The target is the human KIAA0049 protein, possibly just one domain of it. The binder, a nanobody, sits on a site formed by the edge of a β-strand, a neighboring helix and nearby loops.

Target sequence: GSSGSSGPHSMEPQVTLNVTFKNEIQSFLVSDPENTTWADIEAMVKVSFDLNTIQIKYLDEENEEVSINSQGEYEEALKMAVKQGNQLQMQVHEGSGPSSG

Starting nanobody: QVQLVESGGGLVQAGGSLRLSCAASGLLFGAFADGWFRQAPGKEREFVAAIKGESITRYADSVKGRFTISRDNSKNTQYLQMNSLKPEDTAVYYCAALDGIPTGGNSFILYWGQGTQVTVSS

Predicted complex (target, then binder):
């Protein structure tokens, strides 16, 4: 092989996720966005806010909420983030889940 | 530049134990949260365990009761004790960390390690 080093993911710009839950803002700088899955992000958000069930939405360029429920939707959000200066505004809602009544 | 280096992986028989370590090189400001993920061949990477602060822990259902995450803040090192290992625990294990910046805002940088192989033979 012509490559002698295991190069990391240095060709992608880092992405900042500005995540809001109940007026608390936590900013996460994702240093490897192409190798960080939605499942990874969701898990870390749950840990950060100490939540079990969450719903995450991001704000598009017109400040409209768009839900992220899958890897594909996350990948679309990342494309938006690149267009918005490598950052994404996200809102976290603690899921009521199924009506536990 | 902060780097996370995993160690402690290897080959072990089912029912055995391994202890993984994840050491940060560089300067960490009291990591806000640390975690472990794993990826088995042909599967998506999955969450394994996380710790926030010194005592708030979270585990995937598949490892609860068998795995314990802990950290030693004096060494900027986190650990994953894996007991009662099963062949389905075979995977590359990645450590992850949210490195906190000690300012008024909650700004964190997400770092990943390179991974360490754990193989559990039946």
């Amino acid at each position: 092989g012509s490559s002698g080093s295991s190069g990391p993911h240095s060709m992608e710009p880092q992405v900042t996720l500005n995540v809001t839950f109940k007026n608390e803002i936590q900013s996460f700088l994702v240093s490897d966005p192409e190798n960080t899955t939605w499942a990874d992000i969701e898990a870390m958000v749950k840990v950060s806010f100490d939540l079990n069930t969450i719903q995450i939405k991001y704000l598009d360029e017109e400040n409209e909420e768009v839900s992220i429920n899958s890897q594909g939707e996350y990948e679309e959000a990342l494309k938006m983030a690149v267009k918005q200066g490598n950052q994404l505004q996200m809102q976290v809602h603690e899921g009521s889940g199924p009506s536990s009544g | 530049q902060v780097q996370l280096v995993e160690s402690g992986g290897g080959l072990v028989q089912a029912g055995g134990s391994l202890r993984l370590s994840c050491a940060a090189s560089g300067l960490l400001f009291g990591a806000f949260a640390d975690g472990w993920f794993r990826q088995a061949p042909g599967k998506e990477r999955e969450f394994v365990a996380a710790i926030k602060g010194e005592s708030i822990t979270r585990y995937a259902d598949s490892v609860k009761g068998r795995f314990t995450i802990s950290r030693d803040n004096s060494k900027n090192t986190q650990y994953l004790q894996m007991n009662s290992l099963k062949p389905e625990d075979t995977a590359v294990y990645y450590c992850a960390a949210l490195d906190g910046i000690p300012t008024g805002g909650n700004s964190f940088i997400l770092y990943w390690g390179q991974g360490t192989q754990v193989t559990v033979s039946s």

Nanobody residues are numbered sequentially, without an antibody scheme. All structures and binding effects here are computed, not measured, and may be mistaken.

At the start, the nanobody's CDR3 pairs backbone to backbone with the target strand at S27 and L29. Its framework residues F37, F47 and W112 cover the target helix around D40, A43 and M44, and its R45 forms a salt bridge with D40. CDR1 and CDR2 reach the far end of the helix, at V47 and S48, and the loop beyond. Below, mutated residues always belong to the nanobody, and their contacts to the target.

## Step 1: S107Y, F108T, I109W

These CDR3 residues line the target strand. S107 grazes S27, I109 rests on L29, and F108 packs against Q26 and F28 while its backbone bonds to S27 and L29.

The variant is predicted to bind more weakly than the start, and no reliable pose emerges. Losing the ring at 108 or crowding the strand with large neighbors could each be responsible.

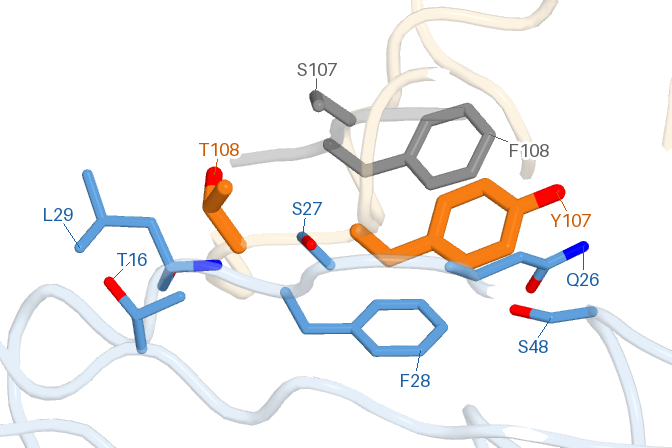
F108T and S107Y, laid onto the earlier pose near target Q26, S27, F28 and L29, with old side chains gray, new ones orange and target residues blue. Throughout, dashed lines are the polar contacts of just the one model drawn; some don't hold up in repeat predictions, and the text doesn't count them.

## Step 2: I109F

I109, which lies against target L29, is now mutated alone.

Predicted affinity falls. F109 still touches L29, but nanobody L110 loses its backbone hydrogen bond to S31. The ring gains no new partner and may disturb the neighboring backbone.

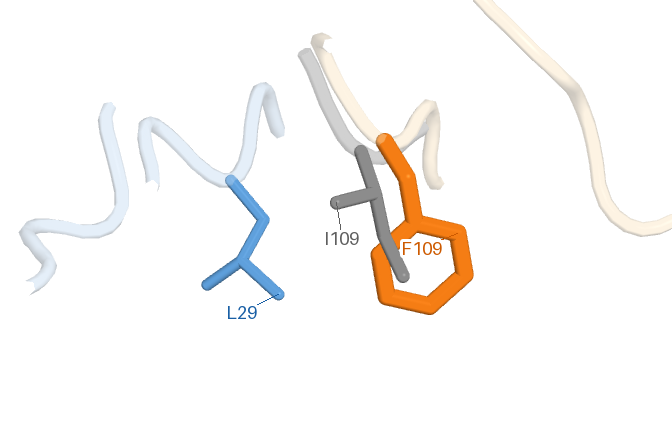
I109F beside target L29.

## Step 3: K52R, L110Y

K52 in CDR2 hydrogen-bonds to the backbone of target S48. L110 in CDR3 packs against M44, and its backbone bonds to L29 and S31.

This pair scores far below the start. With the pose uncertain, the cause is open, though a hydroxyl may be hard to accommodate beside the nonpolar M44.

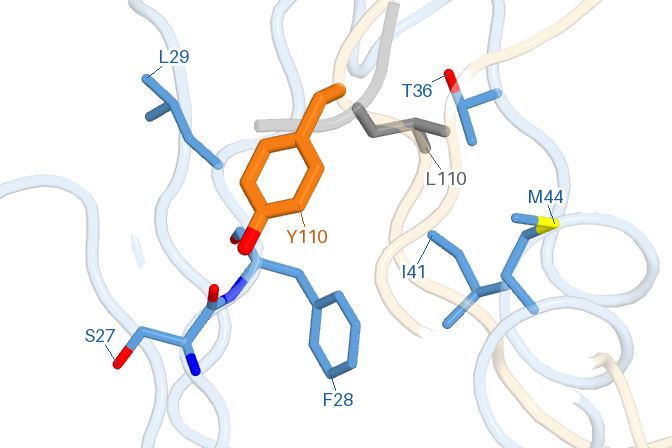
L110Y, laid onto the earlier pose among target F28, L29, I41 and M44.

## Step 4: F108H, L110K

Two hydrophobic CDR3 residues become polar: F108, which lies on target Q26 and F28, and L110, which lies on M44.

The calculation strongly disfavors the change and gives no dependable pose. Burying a lysine's charge is generally costly, but the histidine may contribute too.

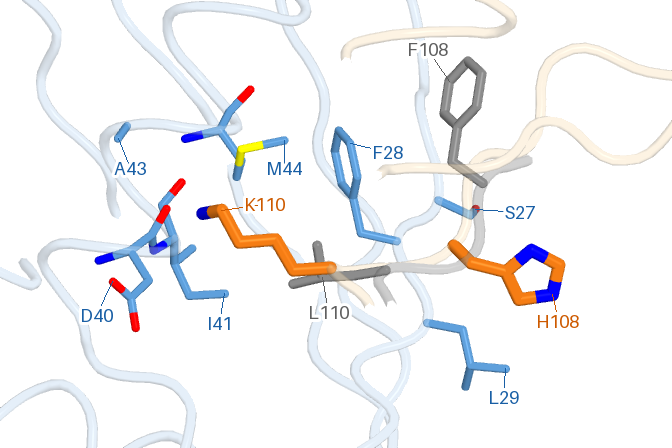
F108H and L110K, laid onto the earlier pose near target F28, I41 and M44.

## Step 5: N106L, F108H

N106 in CDR3 touches target Q26 and pairs with the backbone of S27. F108 covers Q26 and F28.

The variant is predicted to bind more weakly. H108 keeps its strand pairing and F28 contact and hydrogen-bonds to Q26, but L106 only brushes S27, and nanobody L110 loses its backbone bond to L29. Looser strand pairing may outweigh the new hydrogen bond.

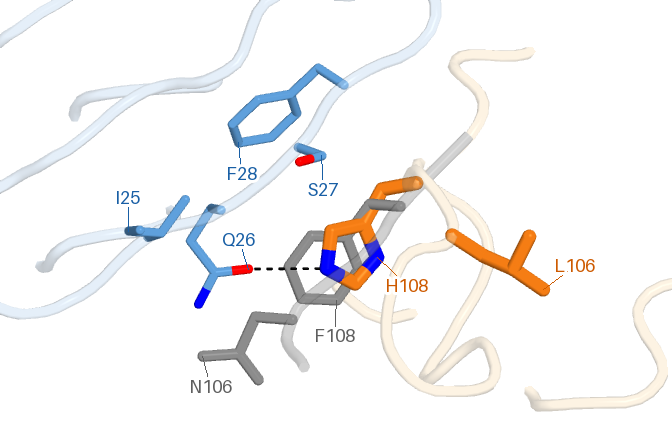
F108H and N106L beside target Q26, S27 and F28.

## Step 6: A33I, R58Y, L110F

A33 in CDR1 hardly reaches target V47. R58 in CDR2 lies on K46 and hydrogen-bonds to N52 and the L51 backbone. L110 touches M44 and bonds to the L29 and S31 backbone.

Predicted affinity rises, and this becomes the best design so far. I33 packs against M44, V47 and S48, while F110 reaches T36, D40, I41 and M44. Y58 gives up the arginine's contacts to lie on V47 and D50, hydrogen-bonding to the latter. Fuller hydrophobic coverage of the helix is a likely reason, although no single mutation can take the credit.

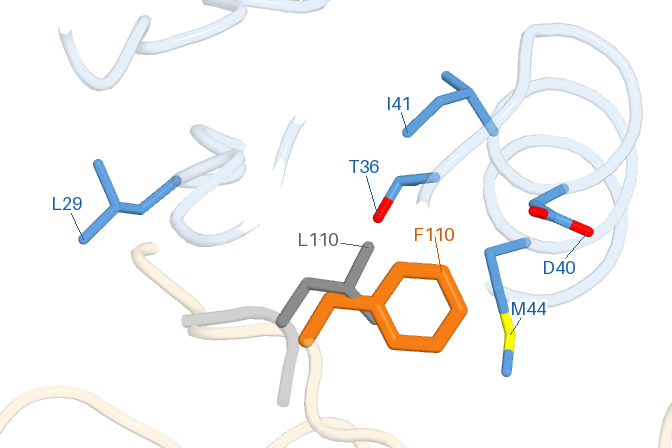
L110F among target T36, D40, I41 and M44.

## Step 7: S107A

S107 makes only glancing contact with target S27, and alanine removes its hydroxyl.

Predicted affinity is essentially unchanged, so the serine stays. A107 touches S27 just as lightly, suggesting that the hydroxyl contributes little.

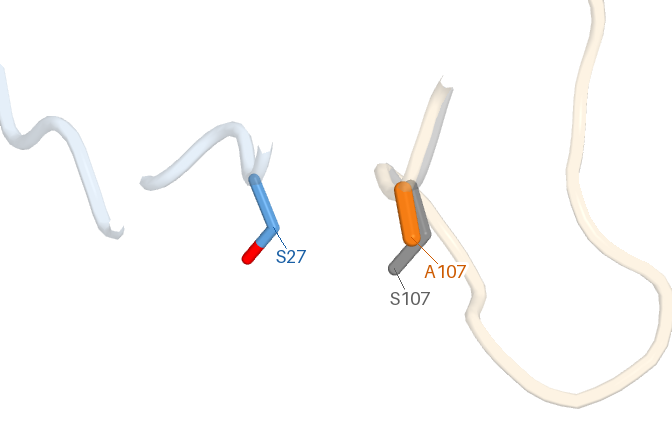
S107A beside target S27.

## Step 8: F110H

F110 sits among target T36, D40, I41 and M44. Histidine offers a smaller, polar ring.

This variant scores far below the best design so far. H110 retains only the M44 contact. Because the mutation stands alone, it is good evidence that this pocket prefers a large nonpolar side chain.

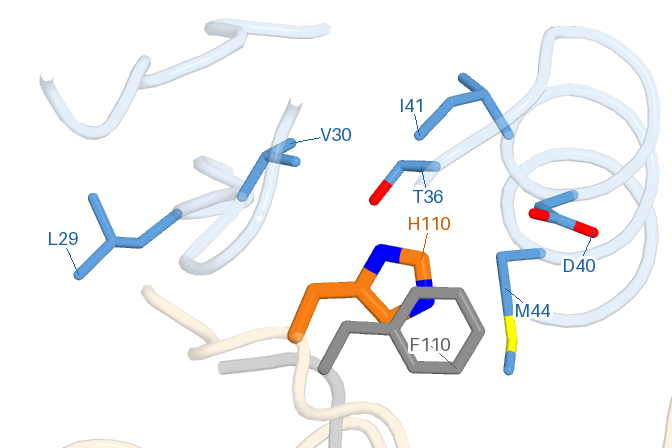
F110H near target T36, D40, I41 and M44.

## Step 9: Y58K, G104R

Y58 packs against target V47 and D50 and hydrogen-bonds to D50. G104 in CDR3 has no lasting target contact.

The pair scores about level with the best design so far and is not kept. K58 forms a salt bridge with D50 and hydrogen-bonds to N52 and the L51 backbone, while R104 skims L29. Nanobody K52 loses a bond to the V47 backbone, so gains and losses may cancel.

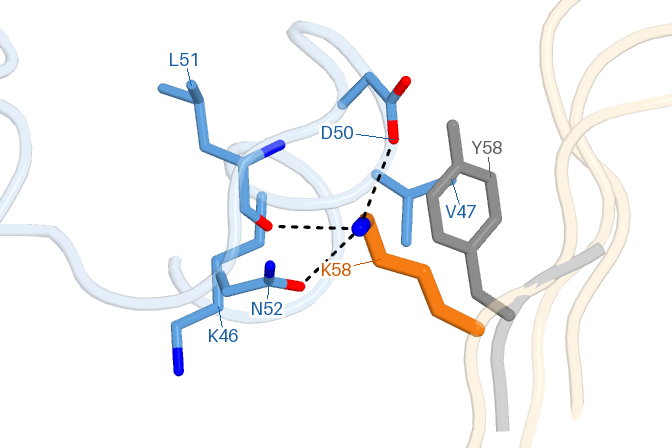
Y58K beside target K46, V47, D50, L51 and N52.

## Step 10: D99G, I101S

Both residues lie in CDR3, and neither touches the target consistently.

The variant is predicted to bind more tightly, and both mutations are carried forward. G99 and S101 make no steady contact either, though nanobody F32 now packs against S48. The contacts hardly explain the gain; perhaps the loop adopts its bound shape more easily.

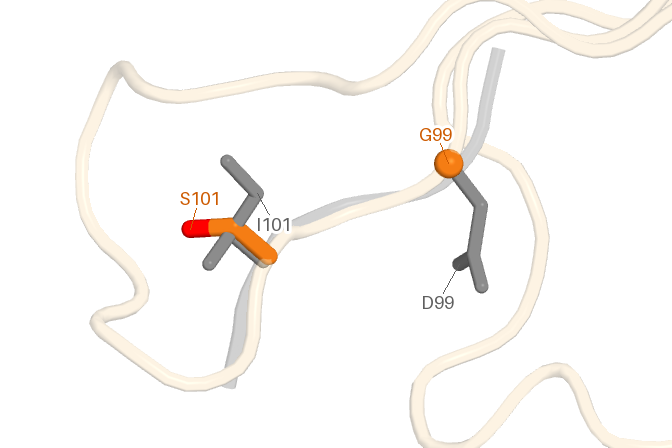
D99G and I101S, with no target residue close enough to be drawn.

## Step 11: F32Y, I33S, Y58L

In CDR1, F32 touches target S48, and I33 covers M44, V47 and S48. Y58 lies on V47 and D50.

Predicted affinity falls sharply. Y32 adds a hydrogen bond to the S48 backbone, but S33 scarcely reaches the helix, and L58 touches only K46. Nanobody F47 also loses contact with V47. Uncovering that valine and losing the hydrogen bond to D50 probably both matter.

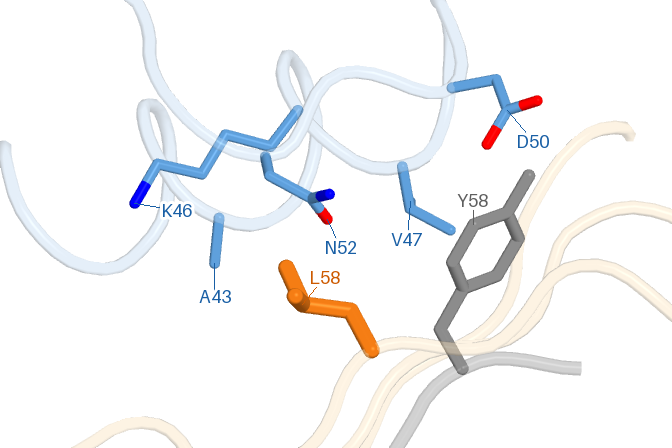
Y58L near target K46, V47, D50 and N52.

## Step 12: F32L, I33K, S107I

F32 again starts on target S48 and I33 on M44, V47 and S48, while S107 grazes S27.

The calculation disfavors this set. I107 packs against S27, but L32 has no stable contact. K33 hydrogen-bonds to Q26 and S48 and leaves M44 and V47. Those polar bonds may be poor compensation for the lost hydrophobic packing.

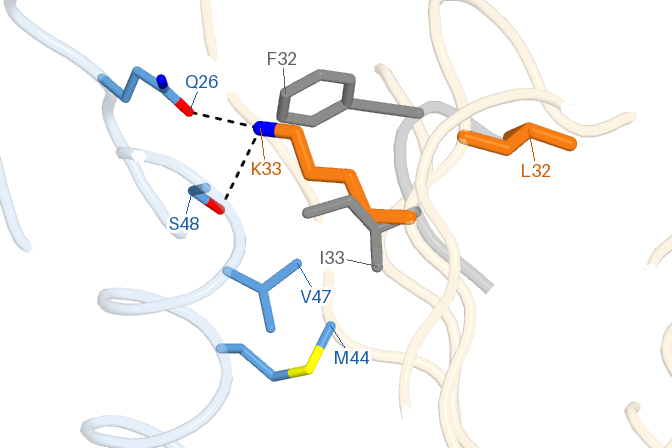
I33K and F32L near target Q26, M44, V47 and S48.

## Step 13: Y58W, F110S

Y58 contacts target V47 and D50. In the current best design, F110 packs against I41 and M44, and its backbone bonds to L29 and S31.

The variant is predicted to bind much more weakly, and its placement is uncertain. Serine would leave the pocket at 110 largely empty, consistent with step 8, but the tryptophan's effect cannot be separated.

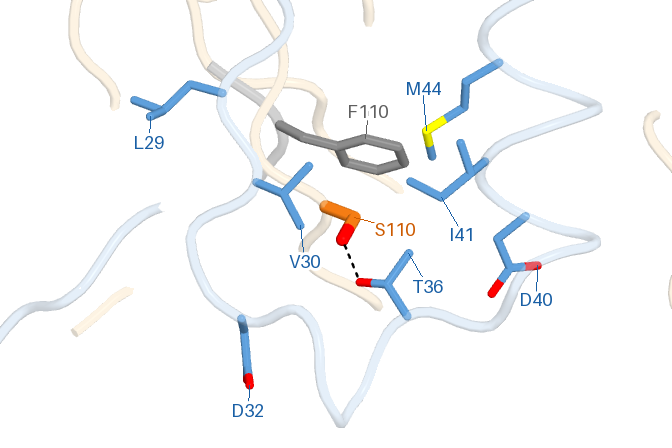
F110S near target T36, D40, I41 and M44.

## Step 14: Y58H, L98D, F108T

Y58 lies on target V47 and D50. L98 in CDR3 bridges F28 on the strand and M44 on the helix, and F108 packs against Q26 and F28.

The result scores far below the best design so far. H58 preserves the tyrosine's contacts and T108 keeps the strand pairing, but neither D98 nor T108 packs against F28. Uncovering this ring and placing a charge against M44 are plausible costs.

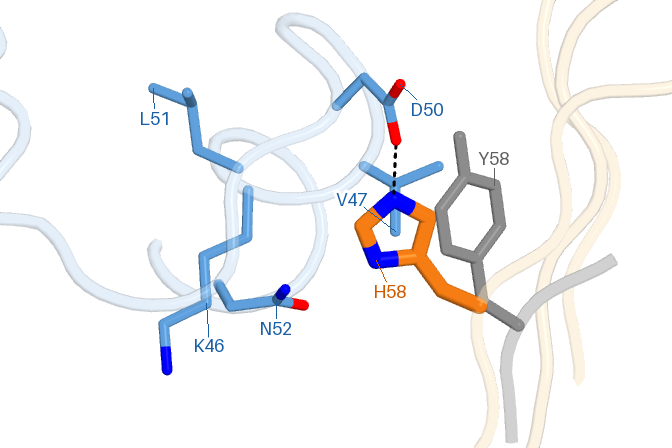
Y58H beside target V47 and D50.

## Step 15: K52R, I109V, F110Y

K52 hydrogen-bonds to the backbone of target V47 and S48, I109 rests on L29, and F110 packs against I41 and M44.

Predicted affinity drops steeply. R52 and V109 keep their predecessors' contacts, whereas Y110 loses I41 and the backbone bond to S31. The hydroxyl may not fit the pocket. However, step 3 also combines this tyrosine with K52R, so neither step isolates it.

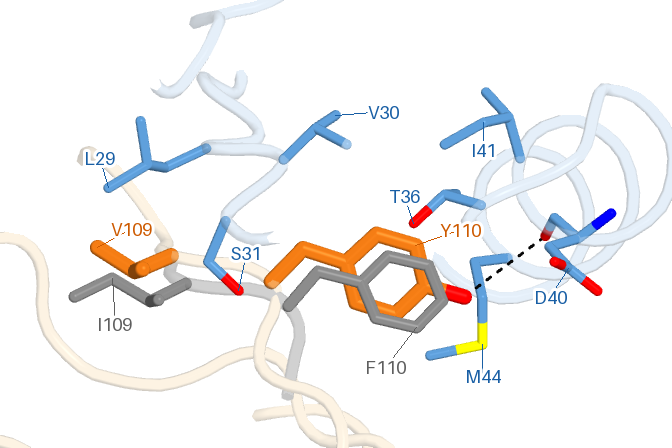
F110Y and I109V near target L29, S31, I41 and M44.

## Step 16: Y58K

Y58, which packs against target V47 and D50 and hydrogen-bonds to D50, is this time mutated alone.

The lysine is favored by the calculation and joins the best design so far. K58 keeps the packing, forms a salt bridge with D50 and hydrogen-bonds to N52. Nearby, nanobody I56 also meets D50. A flexible chain with a positive tip seems well suited to a valine next to an aspartate. Step 9 shows no such gain, but it includes G104R and precedes the mutations at 99 and 101.

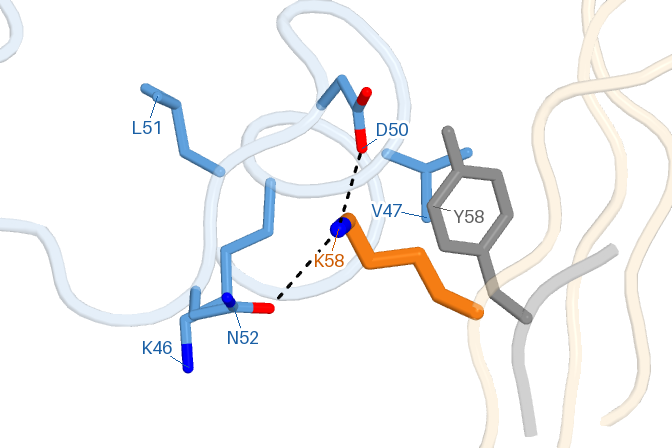
Y58K beside target V47, D50 and N52.

## Step 17: F108E

In the current best design, F108's steady contacts are backbone hydrogen bonds to target S27 and L29.

The glutamate variant is predicted to bind far more weakly. E108 keeps only the bond to L29, and nanobody S107 loses its L29 contact. A charge near target F28 may be unfavorable, or phenylalanine may better support the strand's shape.

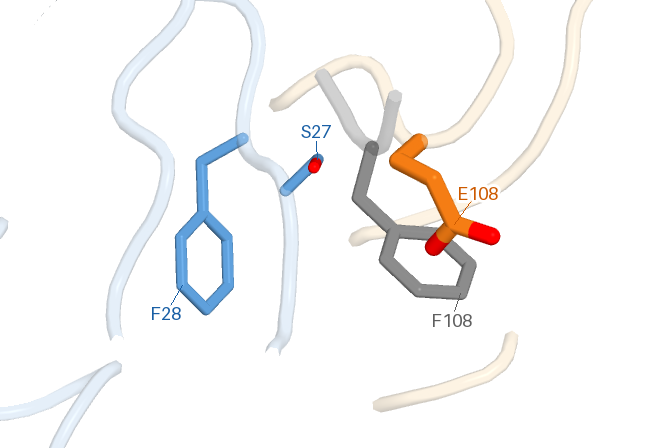
F108E beside target S27 and F28.

## Step 18: G104R

G104, which has no regular contact with the target, is now mutated alone.

The variant scores about the same as the best design so far, and glycine stays. R104 only brushes T16 and L29, so its charge probably remains in solvent.

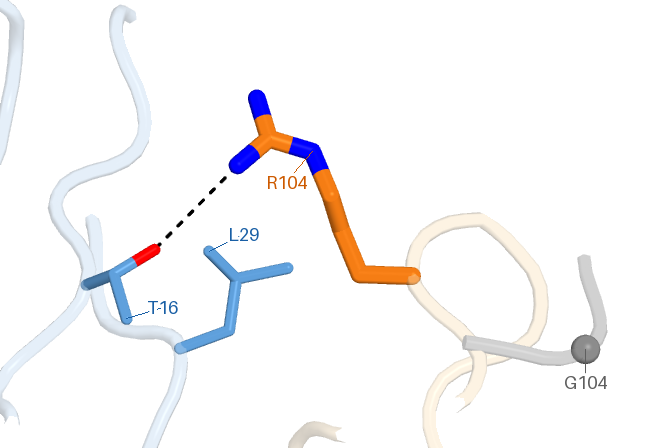
G104R near target T16 and L29, with the old binder laid onto the new pose.

## Step 19: N106G, F108E

N106 by now has no steady target contact, while F108 pairs with the backbone of S27 and L29.

The calculation strongly disfavors the pair. G106 grazes S27, and E108 keeps its backbone bonds to both partners. Since glutamate fares badly here even with that pairing intact, broken backbone bonds cannot be the whole explanation.

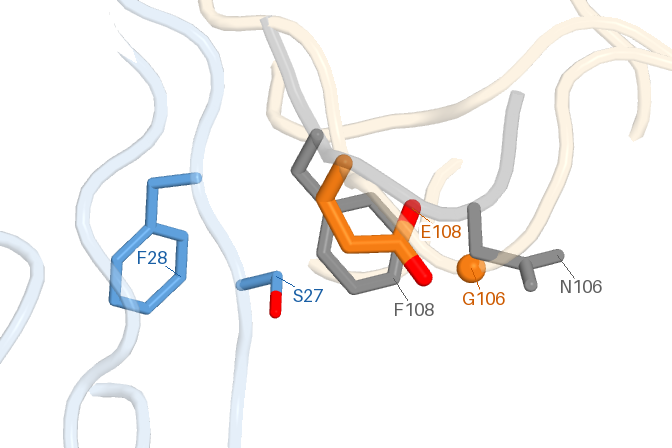
F108E and N106G beside target S27 and F28.

## The resulting design

The best design overall comes from step 16 and carries A33I, R58K, D99G, I101S and L110F. It is predicted to bind much more tightly than the start, with a confidently modelled interface.

Final nanobody: QVQLVESGGGLVQAGGSLRLSCAASGLLFGAFIDGWFRQAPGKEREFVAAIKGESITKYADSVKGRFTISRDNSKNTQYLQMNSLKPEDTAVYYCAALGGSPTGGNSFIFYWGQGTQVTVSS

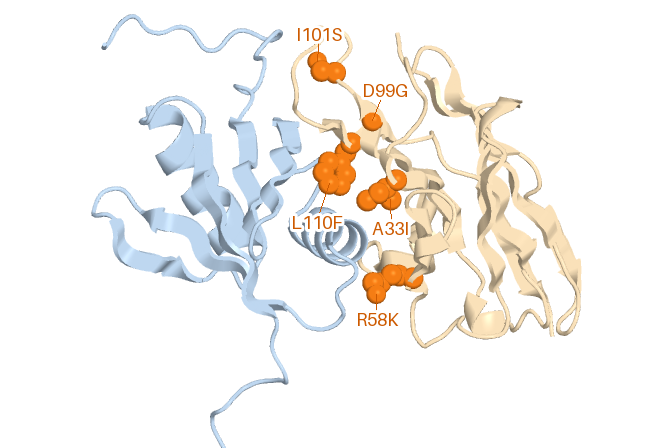
The final complex, with the target pale blue, the nanobody pale orange and the side chains that differ from the start as orange spheres.

## What this target wants

The predictions favor hydrophobic coverage of the target helix and the adjoining strand. The clearest preference is phenylalanine at nanobody position 110, against target F28, T36, D40, I41 and M44. I33 covers M44 and V47, and L98 bridges F28 and M44, though both are tested only in combinations. Along the strand, the calculation favors keeping F108, with its backbone paired to S27 and L29, and isoleucine over phenylalanine at 109.

Charge is favored at the rim, where nanobody K58 meets target D50 and N52. The framework contacts, including the salt bridge from R45 to target D40, persist but are untested. Glycine at 99 and serine at 101 are favored together without touching the target, while arginine at 104 and alanine at 107 make little difference.

The predictions argue against glutamate at 108, histidine at 110 and, less directly, other polar residues at 33, 98, 108 and 110. Variants that trade hydrophobic packing at these positions for new hydrogen bonds consistently score lower.